# Side-chain swaps in a minibinder against an Immunity 26/phosphotriesterase HocA family protein

The starting design is a helical minibinder of 67 residues, modelled with its first helix and the following loop against a loop-rich surface of its target, an Immunity 26/phosphotriesterase HocA family protein. Nothing here was measured: structures and binding effects alike are computational predictions.

Target sequence: MPLQRMKGQRRQHEVGDVFALQLDDSSYRFGRIVKIGESGPQGRFPGGILAYIYDVSSSAPEPDLTSLMPDRLLLPPFFTMNWVWQKGYFRTVAHEELEASHLLKQHCFYDASTEGYVDENDNIIPERVEPCGWFALTNFEHFQHELDEALAGRPVHGAYARNSSEPPGAS

Starting design: MLSEETVRYMFFFMFAHGFTKEDVEKGLAMVAEKEGLKKLQEMTEEELEDLFVKYADDEEFVAKVLQ

The two are predicted to dock like this:
């Protein structure tokens, strides 16, 4: 089901911002900004945004903040940009100071350039850790597809090379 | 002026979602041929980011890379 566009939002994003998504059936899901990147190789690009999306629904764009925990992720962590808020697909609706309990113990991303795994700071991780996202910007079409798969209850296998029949490190 | 390594690294981050390394290398070669590598190196990181996002969202370009 394609995301609805809400009123676009222009703001300076902050770590700990909580944002809403509106589904076609007039229900809401929520996400959290957990890191904003800095320029340069380690920070990637100005305004790069690492976010979580939760499997927590509401009939209104007001989340139960206590339910937004890393064991409730609907998708692997992903990188996005301000554009998604400007178009109204995401809309910041709350803020809470980010705490360790809000975070996965270990972030893990597949890096296609090395065919290996890194954390959100480009540090090498010796083995895949689930949930494993992409070490790449997630454009909106890819985000929409993965969201639709997850909402339909189909397996979201996480990041792996397109030409592979199985995710890297699957057992 | 950006190094060639920096230009390549930025392209991989902006483009690599779901693609093989070979696909991304092909895409970068196509962009460098069209724009000119020196032009890319003279752009700011912000300008280069905007350019590469446009290529990553260009359905015709992506289809050509995947051919």
């Amino acid at each position: 089901m394609p995301l609805q566009r809400m009123k676009g939002q222009r703001r300076q994003h902050e770590v700990g911002d909580v944002f809403a998504l509106q589904l076609d059936d007039s229900s809401y899901r929520f996400g959290r900004i957990v890191k904003i990147g800095e320029s340069g190789p380690q920070g990637r690009f100005p305004g790069g945004i690492l976010a979580y999306i939760y499997d927590v629904s509401s009939s209104a764009p007001e989340p139960d903040l206590t339910s937004l925990m890393p064991d409730r992720l609907l998708l692997p962590p992903f990188f996005t940009m301000n554009w998604v808020w400007q178009k109204g697909y995401f809309r910041t609706v709350a803020h809470e100071e980010l705490e360790a309990s809000h975070l996965l113990k270990q972030h893990c991303f597949y890096d296609a350039s090395t065919e290996g795994y890194v954390d959100e700071n480009d540090n090498i991780i010796p083995e895949r850790v689930e949930p494993c996202g992409w070490f790449a910007l997630t454009n909106f079409e890819h985000f929409q597809h993965e969201l639709d798969e997850a909402l339909a209850g189909r397996p979201v296998h996480g990041a792996y090379a397109r030409n592979s029949s199985e995710p890297p490190g699957a057992s | 002026m950006l190094s060639e390594e920096t230009v390549r690294y930025m392209f991989f981050f902006m483009f690599a979602h779901g693609f093989t390394k070979e696909d991304v290398e092909k895409g970068l070669a196509m962009v460098a041929e069209k724009e000119g590598l020196k032009k890319l190196q003279e752009m700011t990181e912000e300008e280069l980011e905007d350019l590469f996002v446009k290529y990553a969202d260009d359905e015709e370009f992506v289809a050509k890379v995947l051919q």

Binder F13 sits among target F45, F79, F135, A136 and L137, and forms a backbone-to-backbone hydrogen bond with L137. Binder M10, M14 and E49 also meet target F45, while binder Y9 lies against target P41 and R44, and binder F12 against target S113. In the binder's loop, H17 contacts target W134, T138 and H142, hydrogen-bonding to W134.

Each round is built from and compared with the parent, meaning the best design so far. All swaps are in the binder.

1. What does F19K do to the starting design? Computed binding goes down sharply. In the parent, this loop phenylalanine only grazes target A112 and R162; with lysine, the binder cannot be placed reliably. An aromatic ring gives way to a flexible, charged chain, but such light contacts do not explain so large a loss.

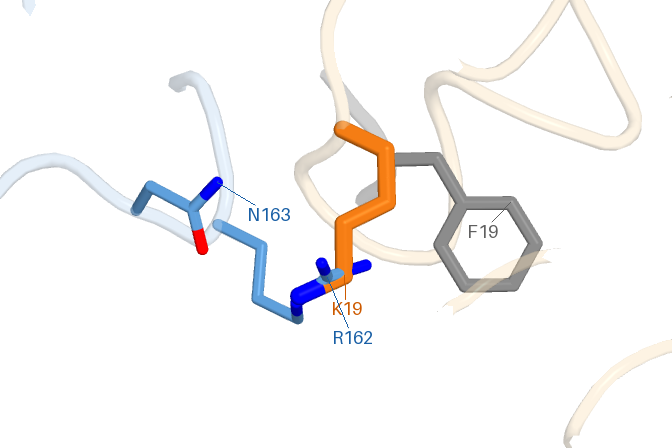
F19K is overlaid on the parent's pose near target R162 and N163, with the old side chain gray, the new one orange and target residues blue. These views use one predicted model apiece and draw its polar contacts as dashes; the description keeps to bonds found in a majority of the models.

2. How do F12Y, A16L and H17Y fare together? They are expected to reduce affinity greatly. The parent's F12 rests on target S113, A16 brushes target A112 and A136, and H17 hydrogen-bonds to target W134. The variant has no dependable binding position. Every swap adds bulk, so crowding is plausible, although none can be singled out.

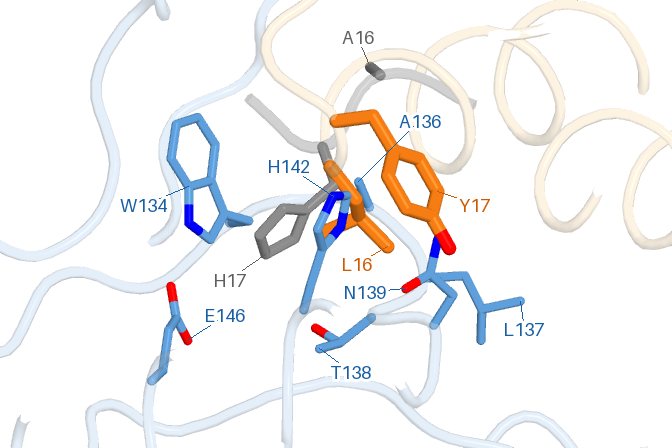
H17Y and A16L are overlaid on the parent's pose beside target W134, A136, T138 and H142.

3. What follows from combining Y9K, F19K and E49A? The modelled interface improves greatly, and this variant becomes the parent. K9 trades the tyrosine's packing against target P41 and R44 for a light touch on acidic target D122. K19 skims target A112, W134, H142 and Y160, and A49 gives up the glutamate's contacts with target F45 and M81. Binder H17 also switches its hydrogen bonding from target W134 to T138 and E146. Removing a charge from a hydrophobic patch may help, but the credit belongs to the combination. Since F19K alone fares badly, its effect appears to depend on context.

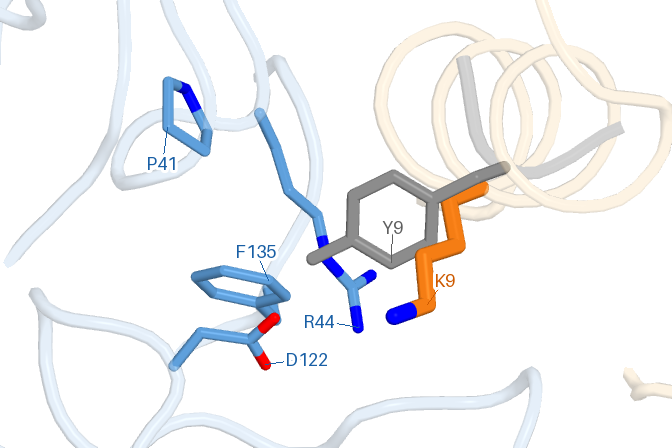
Y9K is shown with target P41, R44, D122 and F135.

4. How does the new parent respond to H17S? Its computed binding falls steeply. Histidine lies against target W134, T138 and H142 and hydrogen-bonds to T138 and E146, whereas serine makes only glancing contacts in this region. Serine is polar too, but is probably too short to reproduce the ring's combination of packing and hydrogen bonding.

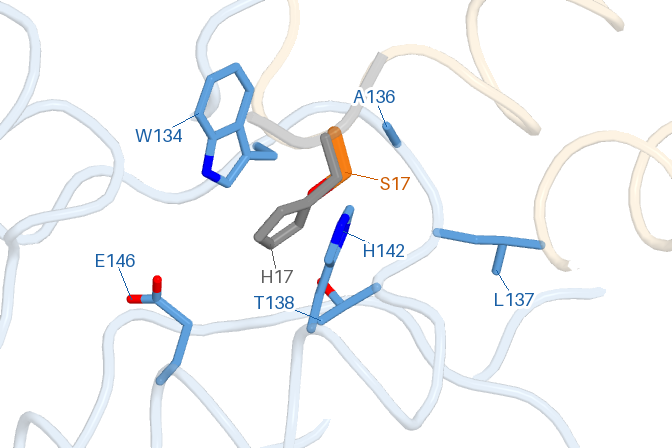
H17S is shown among target W134, T138, H142 and E146.

5. What happens with G18L, one position along the loop? The modelled interface deteriorates badly. Glycine lightly touches target W134, while leucine settles against target N139 in a shifted pose. Binder K9 gains a salt bridge to target D111, but binder H17 loses its hydrogen bonds to target T138 and E146. Glycine's small size or backbone freedom may be what lets the loop position that histidine.

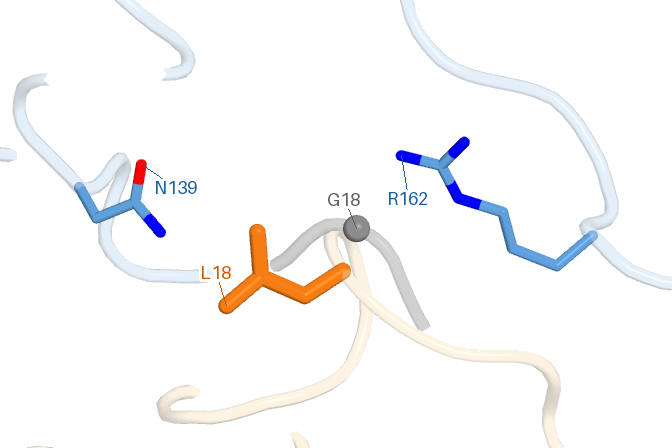
G18L appears near target N139 and R162, with the parent overlaid on the new pose.

6. What is the effect of F13V? A large reduction in affinity is expected. The phenylalanine fills a hydrophobic site formed by target F45, F79, F135, A136 and L137, and with valine no trustworthy complex emerges. Valine is also hydrophobic, but its short, branched side chain probably leaves much of that site empty.

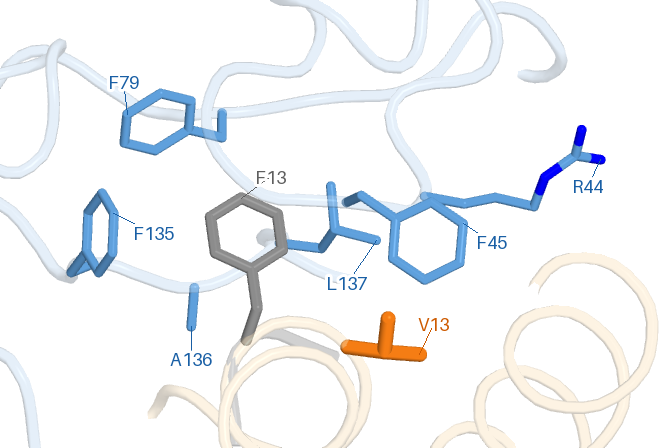
F13V is shown with target F45, F79, F135, A136 and L137.

7. Does E45Q change the prediction? Yes, computed binding drops a long way. Binder E45, in the fourth helix, has only faint contact with target S39, G40 and P46, yet the variant's placement becomes uncertain. Glutamine keeps roughly the same shape while removing the negative charge; the contacts do not reveal why that matters so much.

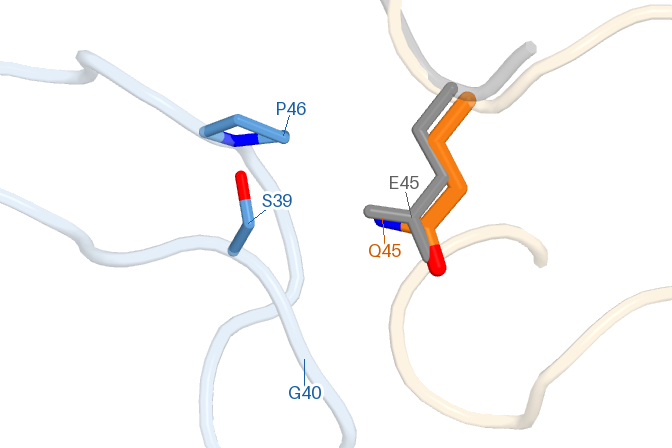
E45Q is overlaid on the parent's pose next to target S39, G40 and P46.

8. Where do F12A, G18F and K19L take the design? Together they are expected to reduce affinity substantially. Binder A12 keeps contact with target S113 but loses A112, and L19 retains just a light touch on target A112. F18 lies against target W134, H142 and R162, with a backbone hydrogen bond to R162. As in round 5, the pose shifts and binder K9 pairs with target D111, while binder H17 loses its bonds to target T138 and E146. The added contacts apparently cannot offset the losses.

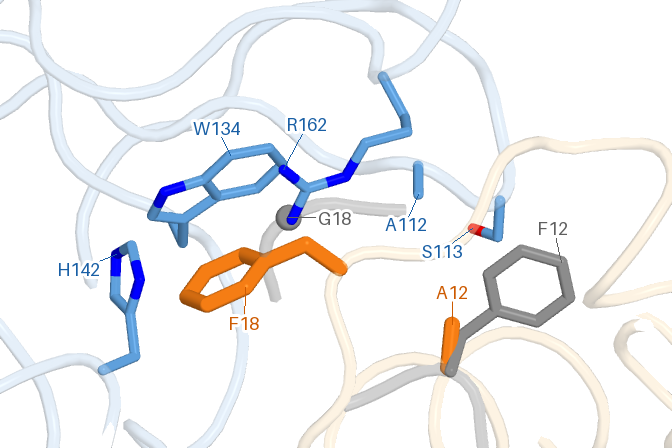
G18F and F12A are shown with target A112, S113, W134, H142 and R162.

9. What about F12L on its own? The modelled interface deteriorates severely. The parent's ring covers target A112 and S113, and the leucine variant finds no reliable seat. A flat aromatic face may suit these small residues better than a branched side chain does.

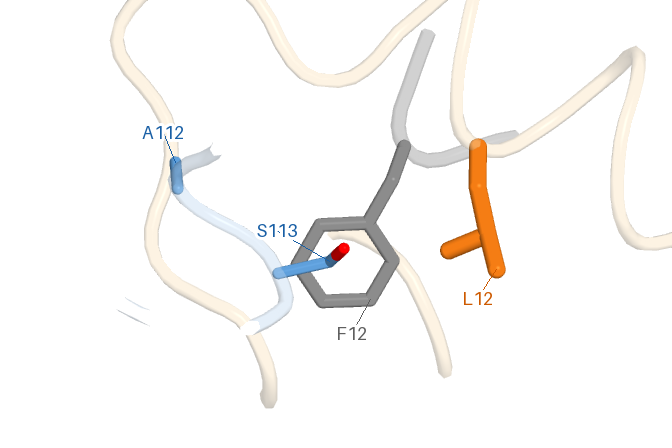
F12L is shown beside target A112 and S113.

10. What comes of A16G, H17S and M30L? Computed binding goes down. G16 loses alanine's slight contact with target A112, and position 30 has no lasting target contact before or after. S17 hydrogen-bonds to target H142, but lacks histidine's packing and its bonds to target T138 and E146. Round 4 makes H17S a likely contributor, though the contacts do not establish why this combination costs less.

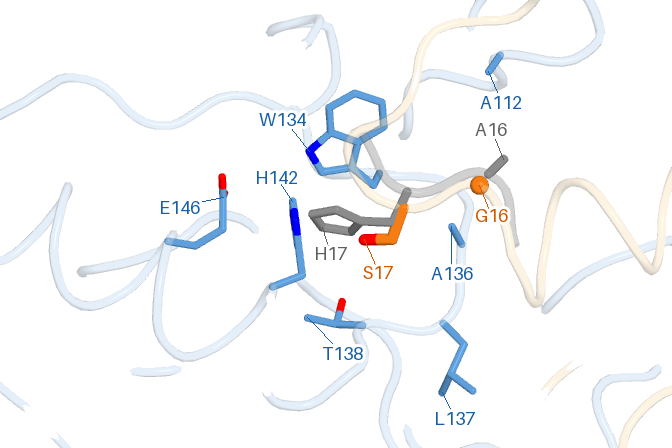
H17S and A16G are shown with target A112, W134, T138, H142 and E146.

11. What is the effect of M14A? It is expected to enhance affinity, and the swap is carried forward into a new parent. Methionine and alanine both contact target F45, so the contacts alone do not explain the gain. One possibility is that alanine, which favors helices, keeps the useful contact without having to fit a long, flexible chain beside binder F13.

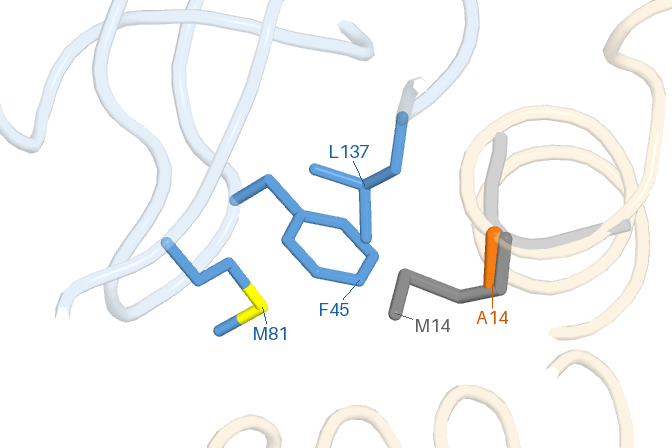
M14A is shown near target F45, M81 and L137.

12. How does this parent take R8M, F13W and E46K? Computed binding plunges. Before the swaps, R8 grazes target S113, F13 occupies the site around target F45, F79 and F135, and E46 leans on target P46. Afterward, the binder cannot be positioned with confidence. Tryptophan may be too large for the phenylalanine's site, but the accompanying charge changes could also be responsible.

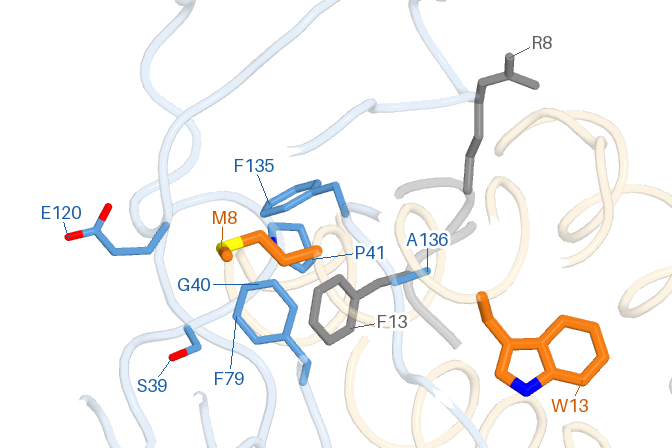
F13W and R8M are overlaid on the parent's pose, with target P41, F79, E120 and F135 among the residues drawn.

13. What does A16Y do in the loop? The modelled interface deteriorates. Tyrosine turns alanine's light contacts with target A112, W134 and A136 into fuller packing. Binder R8 also gains a hydrogen bond to the backbone of target S113, and binder E45 meets target S39. However, binder H17 exchanges its bonds to target T138 and E146 for one to H142, suggesting that the added bulk disturbs a more valuable arrangement next door.

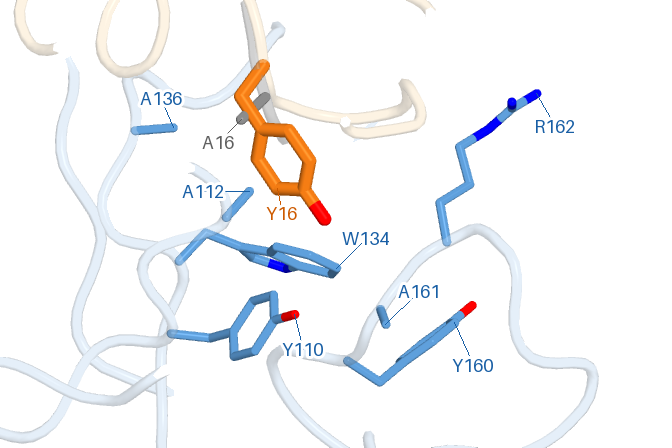
A16Y is shown with target Y110, A112, W134, A136 and Y160.

14. How does T6L, in the first helix, turn out? It is expected to reduce affinity sharply. Threonine just reaches target Q42, and the leucine variant has no well-defined placement. A larger, nonpolar side chain may sit poorly beside that glutamine, but so slight a contact leaves the size of the loss unexplained.

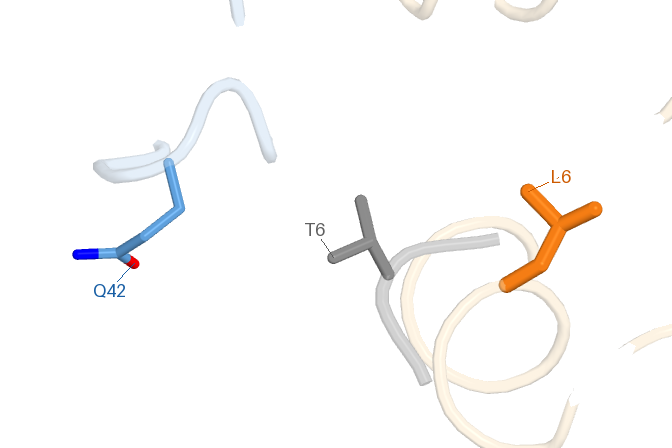
T6L is shown next to target Q42.

15. What results from K9W? Computed binding stays about level, and the parent keeps lysine. In this parent, K9 rests against target P41 and forms a salt bridge with target D122. Tryptophan instead lies against target R44, F45 and F135 and hydrogen-bonds to D122. Broader packing with a hydrogen bond seems an even trade for the charge pair.

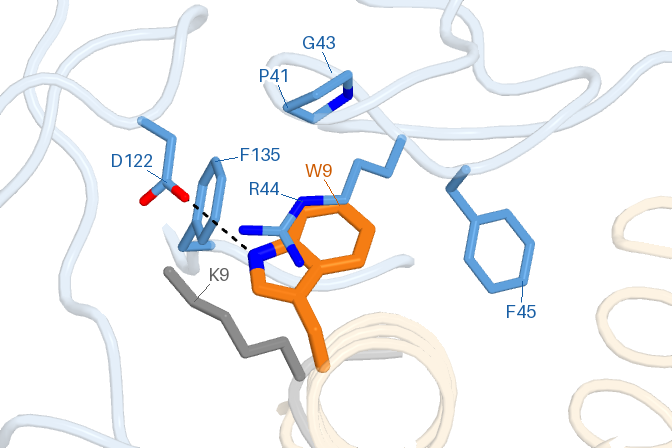
K9W is shown among target P41, R44, F45, D122 and F135.

16. What do R8G, G18W and D57Y do in combination? The modelled interface deteriorates greatly. G8 loses arginine's faint contact with target S113, W18 brushes target R162 instead of W134, and Y57 meets target M81 and W83 where aspartate only grazed target N139. Binder H17 loses its bonds to target T138 and E146. This echoes the earlier replacements of G18, although glycine at position 8 could also weaken the helix.

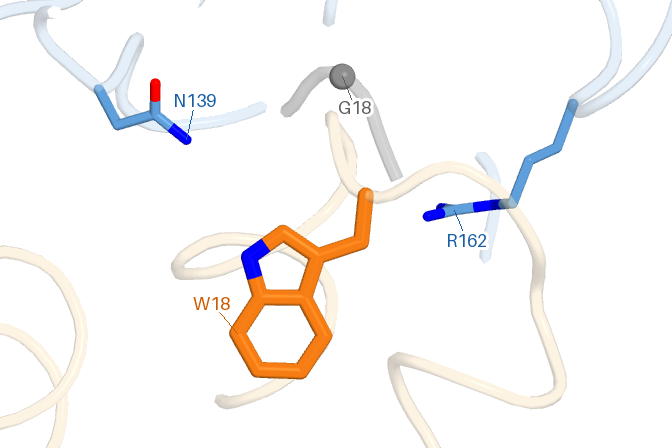
G18W appears beside target N139 and R162, with the parent overlaid on the new pose.

17. Does V7I change the prediction? Expected affinity is essentially unchanged, so the swap is not kept. Neither side chain makes sustained contact with the target, which fits a neutral exchange of similar hydrophobic residues. Binder E46 gains a hydrogen bond to target S39 without evident benefit.

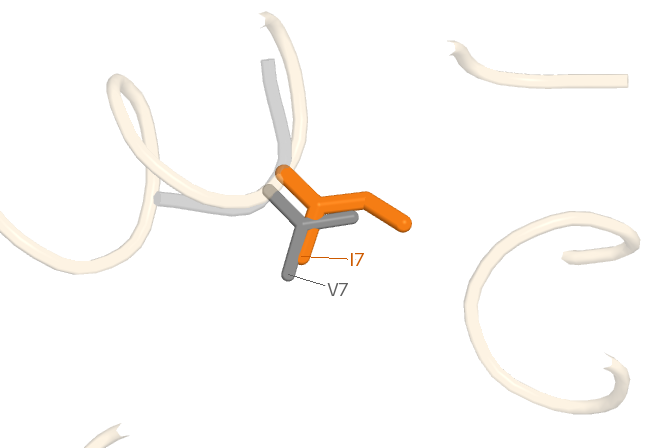
V7I is shown with no target residue close enough to draw.

18. What follows from the charge reversal E22K? Computed binding holds about steady, and the parent stays as it is. Binder E22 lies near the like-charged target E115. Lysine removes that pairing but finds no regular partner of its own, so the repulsion probably costs little.

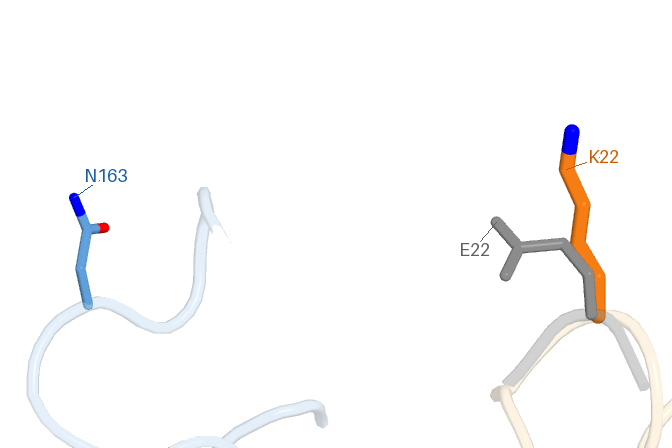
E22K is shown near target N163.

19. How do H17A, G18F and E45K fare together? They are expected to reduce affinity. A17 still contacts target W134 but cannot make histidine's hydrogen bonds to target T138 and E146. F18 lies against target W134, H142 and E146, while K45 keeps contact with target P46 and hydrogen-bonds to the backbone of target G43. Binder K9 also loses its salt bridge to target D122. The new contacts may compensate in part, but the swaps' separate effects are unresolved.

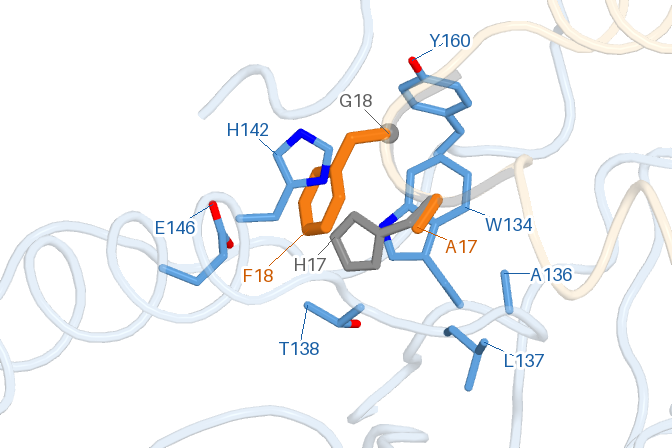
H17A and G18F are shown with target W134, T138, H142 and E146.

The best design overall comes from round 11 and carries Y9K, M14A, F19K and E49A. Its modelled interface is confidently predicted and far better than that of the start.

Final design: MLSEETVRKMFFFAFAHGKTKEDVEKGLAMVAEKEGLKKLQEMTEEELADLFVKYADDEEFVAKVLQ

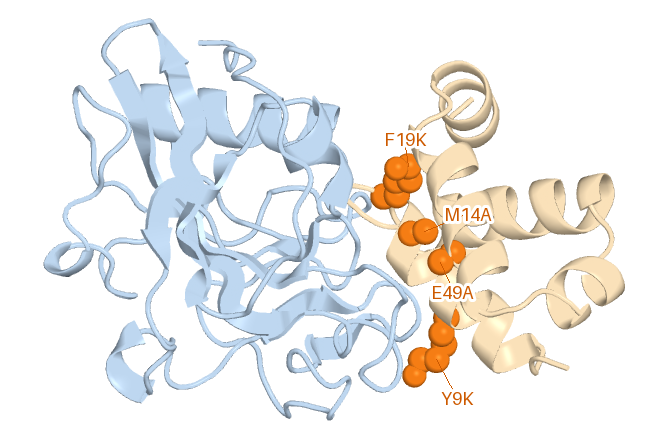
The final complex shows the target in pale blue and the binder in pale orange, with side chains that differ from the start as orange spheres.

The predictions favor an interface built around binder F13 and H17. Position 13 is best served by phenylalanine, seated among target F45, F79, F135 and L137 with its backbone bonded to L137. Position 17 favors histidine, which lies against target W134 and H142 while hydrogen-bonding to target T138 and E146. Its neighbors A16 and G18 are best left small: every variant enlarging either one lowers computed binding, even when it adds contacts.

Around this core, the models favor binder F12 over target A112 and S113, and binder M10, A14 and A49 against target F45, although A49 is tested only in combination. Position 9 accepts lysine or tryptophan, both of which engage target D122. Binder E45 and E46 rest on target P46, and K19 is supported only alongside Y9K and E49A. The predictions argue against replacing F12 or F13 with smaller aliphatic residues, shortening H17 or crowding its loop. They also warn against treating a lightly contacting residue as free to change, since T6L and E45Q each carry a large computed cost.